Client: My target is a bacterial enzyme, ribosomal RNA large subunit methyltransferase H: MLQIIIVSDSFNHFDKPISEYMKRLWKEIKIFKIKPEKNWEISTIVRKETEKIKEIIDKEKWYVIGLDFLGDELSTEDFNDYVNKTIQRQPKITFVIGGSYGYDKEVMNQYFQKKLSLWKMTFPHSMAFLMLLEQIYRIKSIEKNTGYHH

My starting design is a 91-residue minibinder: QKLTFDELMEKFSKALSKLFSGEEDSEELEKEVFELLKELVKAAKESGQIEKFYTIFRAIVFTYAPSFPENEKKKKKAEKIMEKFFELKNQ

Predicted complex (target, then binder):
Amino acid sequence: MLQIIIVSDSFNHFDKPISEYMKRLWKEIKIFKIKPEKNWEISTIVRKETEKIKEIIDKEKWYVIGLDFLGDELSTEDFNDYVNKTIQRQPKITFVIGGSYGYDKEVMNQYFQKKLSLWKMTFPHSMAFLMLLEQIYRIKSIEKNTGYHH
Amino acid sequence: QKLTFDELMEKFSKALSKLFSGEEDSEELEKEVFELLKELVKAAKESGQIEKFYTIFRAIVFTYAPSFPENEKKKKKAEKIMEKFFELKNQ
């Protein structure tokens, strides 16, 4: 069982690609979109958003992977290999993508089994989400032998 | 006045949407898609992120060609764009 928690209200010019991959994966993943906090100081935004992430994770026992700028940067191939192996080994996996200001590291480090970086630059979290969706779709397409992978 | 990578991605995604909509199969629109792709590939190479760009680029292209076996026209458009990417990558 796979789930993705993402703190975002808009994917801007990635809305269409993200929507399409979500539709393709509707049987394979569950997605929790958390509305970003606004009109607070950054520390309050981070705390409130982190509490919402925590509430979703605490419902069951999950293998939790954080997608974080400071995480381990892998090649696209190594990232795909890691995710594929983890899907085969773990019954319940949660991927976490924080909001624009990240999450409370002290709180979330208690949950993370792994932190990975999808992108070295300060790109929007929508790009990280799209990359994650594409990688999961690639893995699932190989399992079904659909010819998507290349 | 250099466009940011994000601004290039916005223009590229919009141009692809128009190209695959079938409203206009113009040579001008295809040229725009290829010029934007050229700029994006250049920026991705300069930042050492060409493989990660490929992941996003592929995701966007296959958004607009979702039923590959059933729509040969969209499939051929997607293949042409993919070929252009590899041509640009290898320059």

What is the site like?

Consultant: It spans target helices bearing Tyr21, Arg24, Met127 and Glu134, and loops bearing Phe14 and Trp119. All structures and binding effects here are computed, not measured. Each variant is compared with the parent sequence, the best design so far.

Client: Suppose someone swaps in F53L/P66A, in binder helix 3. Is that an upgrade?

Consultant: The starting design has no reliable pose, so none of its residues has known target partners. This is a predicted downgrade, and the variant cannot be placed reliably either.

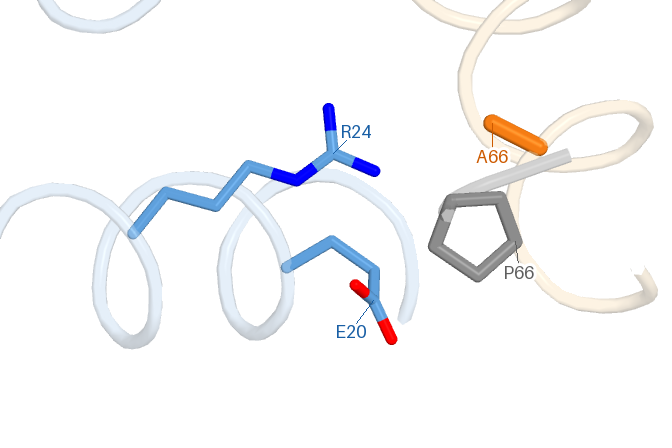
P66A with target Glu20 and Arg24, showing the old side chain in gray, the new in orange and target residues in blue. Dashes in these pictures mark polar contacts in a single prediction; the text counts only contacts that most of the models share.

Client: Does F5L, in helix 1, bind more tightly than the parent sequence?

Consultant: No, predicted binding is weaker. Leucine keeps the hydrophobic character without the ring, but no dependable contacts explain the loss.

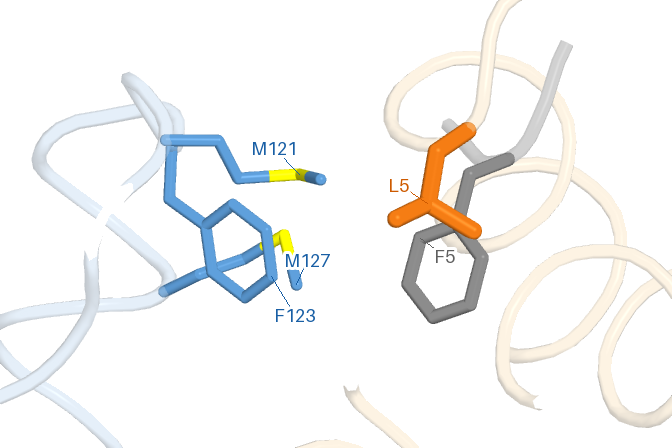
F5L with target Met121, Phe123 and Met127.

Client: Does F5V/F53Q bring about stronger binding?

Consultant: No, modelled binding weakens. Helices 1 and 3 each lose an aromatic ring, but the pose stays uncertain and neither mutation can be blamed alone.

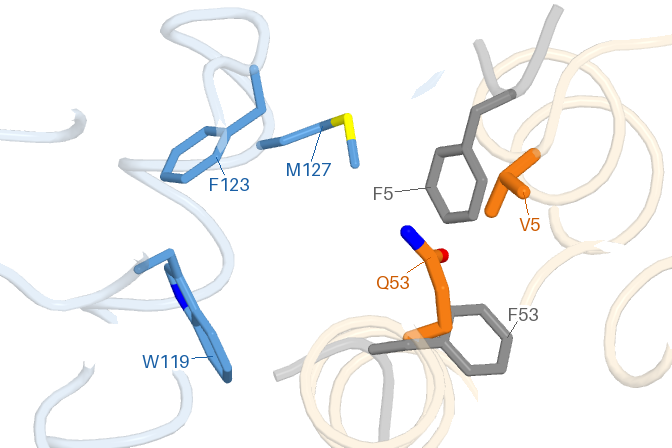
F5V/F53Q with target Trp119, Phe123 and Met127.

Client: Would R58T, in helix 3, be an upgrade?

Consultant: No, a predicted downgrade. A long, positive side chain becomes short and neutral, with no trustworthy pose to show why that matters.

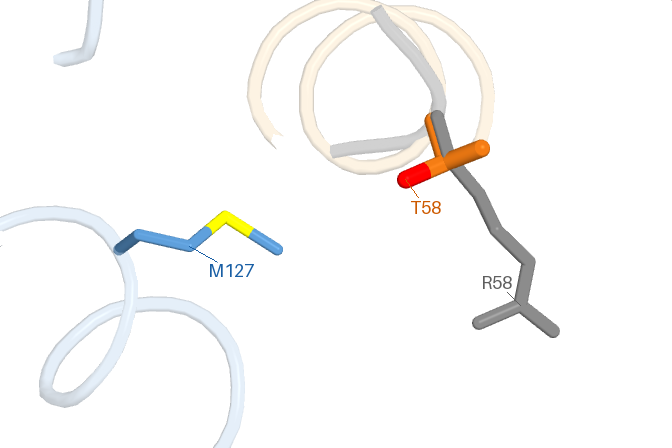
R58T with target Met127, the old binder laid onto the new pose.

Client: Does F53L/I56V/A59I, in the same helix, hold the target more tightly?

Consultant: No, it is expected to bind more weakly. Redistributing hydrophobic bulk leaves the placement unresolved and the cause unclear.

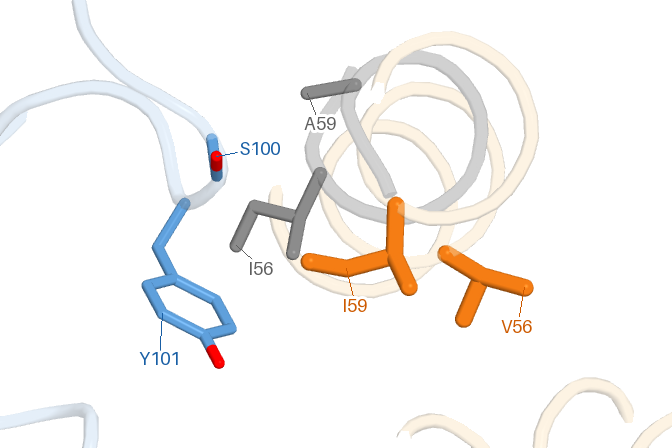
I56V/A59I with target Ser100 and Tyr101, the old binder overlaid on the new pose.

Client: Does M9H/K52Y/I56K, across helices 1 and 3, strengthen binding?

Consultant: No, computed binding weakens. Making binder Met9 and Ile56 polar may remove useful hydrophobic surface, though no firm pose supports that guess.

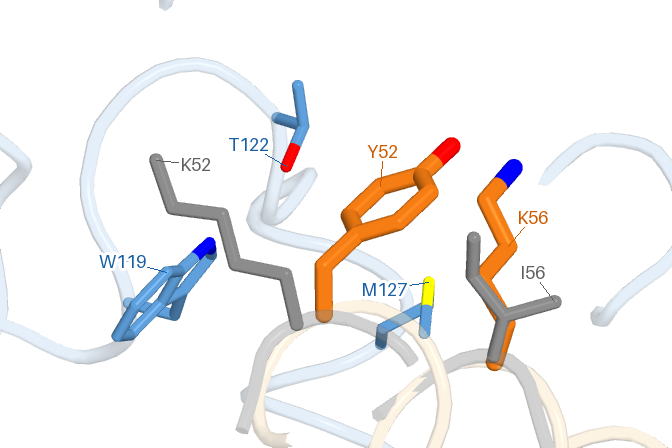
K52Y/I56K with target Trp119, Thr122 and Met127, the old binder laid onto the new pose.

Client: Suppose helix 3 takes I56L/R58Y/P66V. An upgrade?

Consultant: No, a modelled downgrade. The docking remains doubtful, and the mutations' effects cannot be separated.

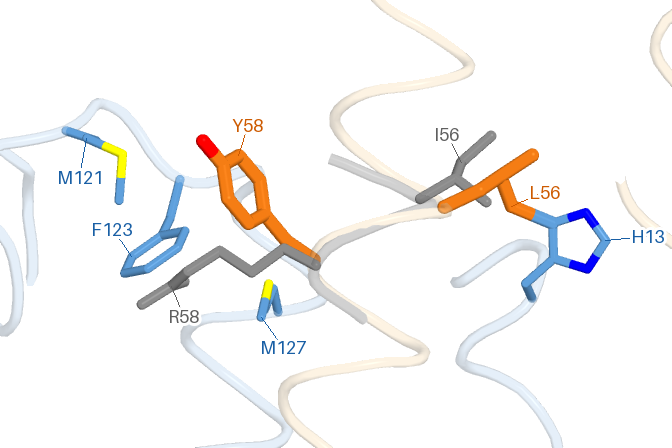
I56L/R58Y with target His13, Met121, Phe123 and Met127, the old binder overlaid on the new pose.

Client: Does A59F alone bind more tightly?

Consultant: No, predicted binding is weaker. Both variants enlarging binder Ala59 lose, which may mean room is limited, although neither has a reliable pose.

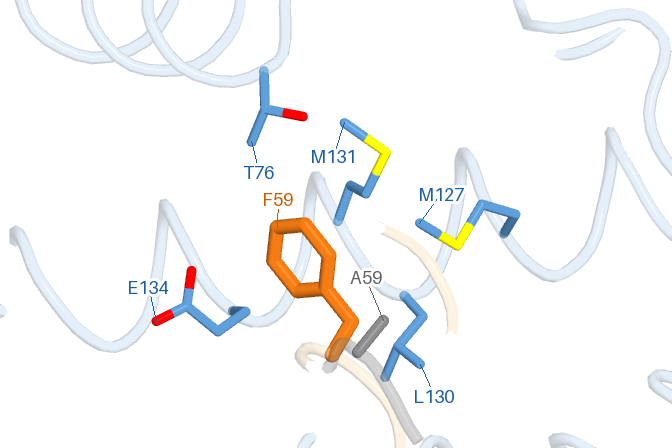
A59F with target Thr76, Met127, Leu130, Met131 and Glu134, the old binder laid onto the new pose.

Client: Does Q49E/K52N/R58L, also in helix 3, give stronger binding?

Consultant: No, binding is expected to weaken. The helix becomes more negative, but with its placement unsettled, charge is only a possible cause.

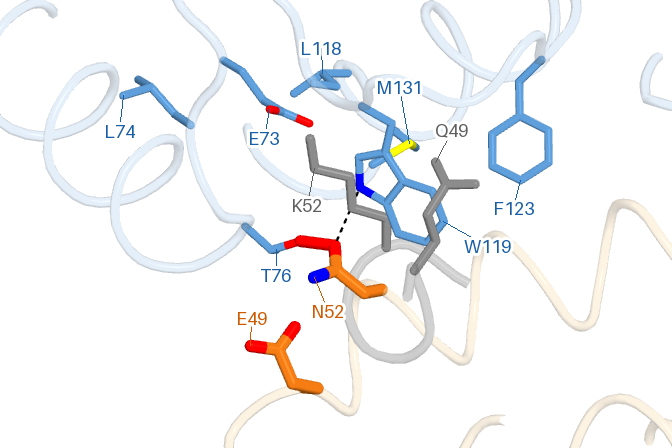
Q49E/K52N with target Glu73, Leu74, Thr76, Leu118 and Trp119.

Client: Would T63S/P69E, in helix 3 and the following loop, be an upgrade?

Consultant: Yes, a predicted upgrade, and it becomes the parent sequence. There is now a credible pose: binder Ser63 rests against target Pro17 and Tyr21, and its backbone hydrogen-bonds to Arg24. Binder Glu69 has no consistent partner. Losing threonine's methyl may let the helix settle closer, but either mutation could be responsible.

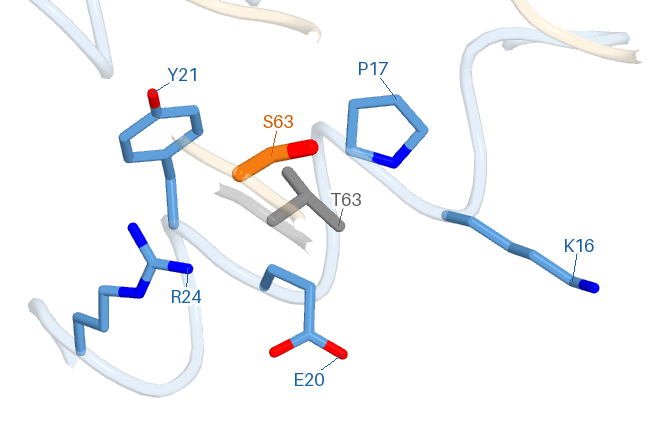
T63S with target Lys16, Pro17, Glu20, Tyr21 and Arg24.

Client: Does P66L, in helix 3, bind more tightly than this parent sequence?

Consultant: Binder Pro66 lies against target Arg24. Yes, modelled binding is tighter, so the mutation is kept. Leu66 reaches target Glu20, Tyr21, Arg24 and Tyr137, and its backbone hydrogen-bonds to Arg24, while the backbones of binder Phe62 and Ser63 stop doing so. Binder Glu69 gains a salt bridge to that arginine, and binder Lys14 meets target His13.

Leucine probably covers the tyrosine surface better. Alanine and valine here came with other mutations and another parent sequence, so they offer no clean comparison.

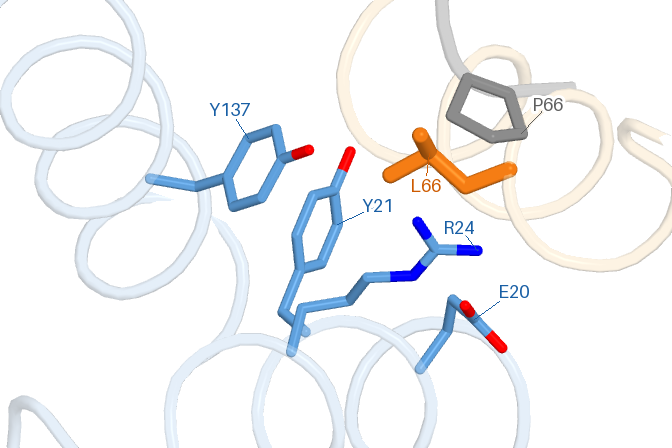
P66L with target Glu20, Tyr21, Arg24 and Tyr137.

Client: Does E10Q, in helix 1, bring about stronger binding?

Consultant: Binder Glu10 touches target His13. No, predicted binding about matches the parent sequence, which stays. Gln10 hydrogen-bonds to the backbone of target His13 and contacts Phe14. The new bond may merely replace one with water.

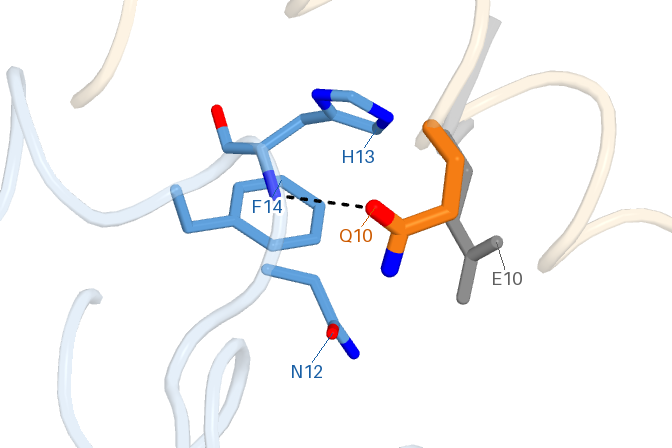
E10Q with target Asn12, His13 and Phe14.

Client: Suppose someone swaps in E10K/Q49N/F62G. Is that an upgrade?

Consultant: Binder Glu10 touches target His13; in helix 3, Gln49 meets target Trp119, and Phe62 lies against target Tyr21, Tyr137 and Tyr148. Yes, it is a computed upgrade, and all three mutations carry forward.

Lys10 and Asn49 keep the same partners, Gly62 only grazes Tyr21, and binder Lys14 loses target His13. These contacts do not explain the gain. Removing the ring might relieve crowding, but no variant isolates that change.

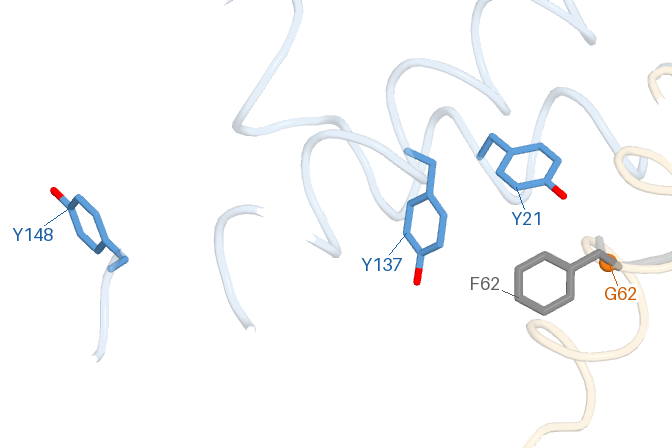
F62G with target Tyr21, Tyr137 and Tyr148.

Client: Does D6E, in helix 1, bind more tightly?

Consultant: Binder Asp6 only brushes target Pro124 and Met127. Yes, tighter binding is predicted, making this the parent sequence. Glu6 sits against Pro124. Since the charge is unchanged, the extra methylene's reach is the likely benefit.

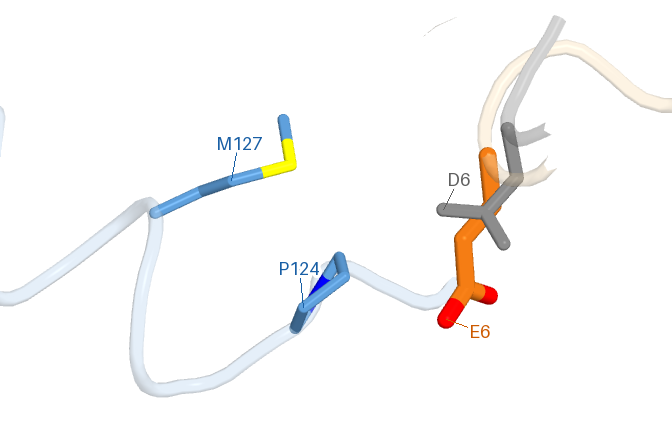
D6E with target Pro124 and Met127.

Client: Does T55H, in helix 3, strengthen binding?

Consultant: Binder Thr55 contacts target Thr76 and Met131. No, modelled binding is about level, so threonine stays. His55 keeps those partners, adds target Phe79, and hydrogen-bonds to Glu134 and the Met131 backbone. The cost of burying a polar ring may offset those additions.

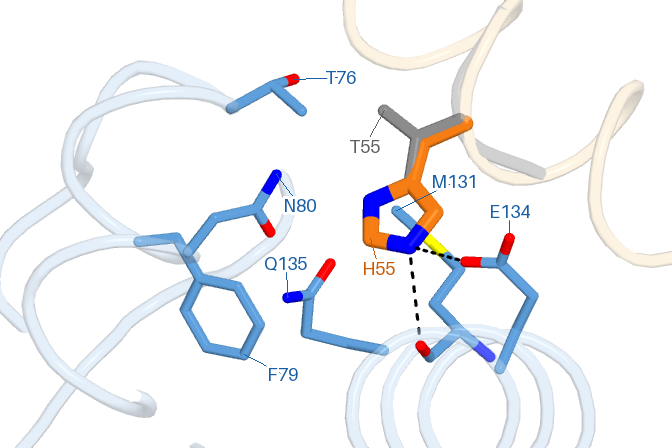
T55H with target Thr76, Phe79, Asn80, Met131, Glu134 and Gln135.

Client: Which design is best overall?

Consultant: The one carrying D6E/E10K/Q49N/F62G/T63S/P66L/P69E. It has a confidently modelled interface and is predicted to bind far better than the start: QKLTFEELMKKFSKALSKLFSGEEDSEELEKEVFELLKELVKAAKESGNIEKFYTIFRAIVGSYALSFEENEKKKKKAEKIMEKFFELKNQ

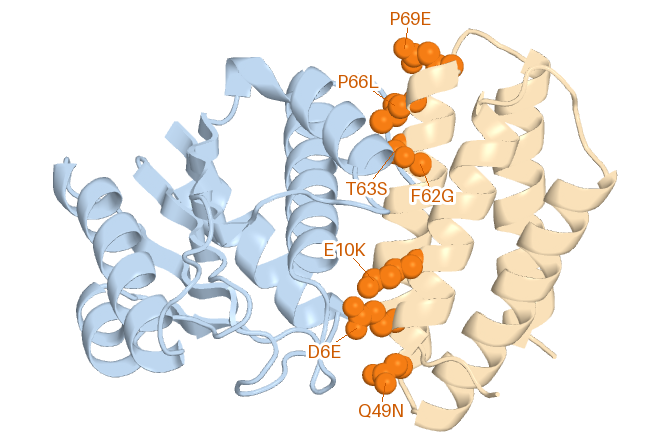
The final complex, with the target pale blue, the binder pale orange and side chains differing from the start as orange spheres.

Client: What does this target want from a binder?

Consultant: The predictions favor a hydrophobic center. Binder Phe5 meets target Trp119 and Met121, binder Met9 and Ile60 cover target Phe14, and binder Ile56 lies against target Met127, Leu130 and Met131. Around it sit complementary charges, with binder Lys52, Arg58 and Glu69 pairing with target Glu73, Glu134 and Arg24, respectively.

The clearest individual preferences are leucine at binder position 66, against the target's tyrosines, and glutamate at 6, reaching target Pro124. Near target Tyr21, the favored design has small residues, Ala59, Gly62 and Ser63, though the last two arrive alongside other mutations.

The predictions argue against shrinking binder Phe5, replacing Arg58 or enlarging Ala59, with the caution that those comparisons lack reliable poses. They also give no reason to chase hydrogen bonds for their own sake: adding them at binder positions 10 and 55 leaves predicted binding about the same.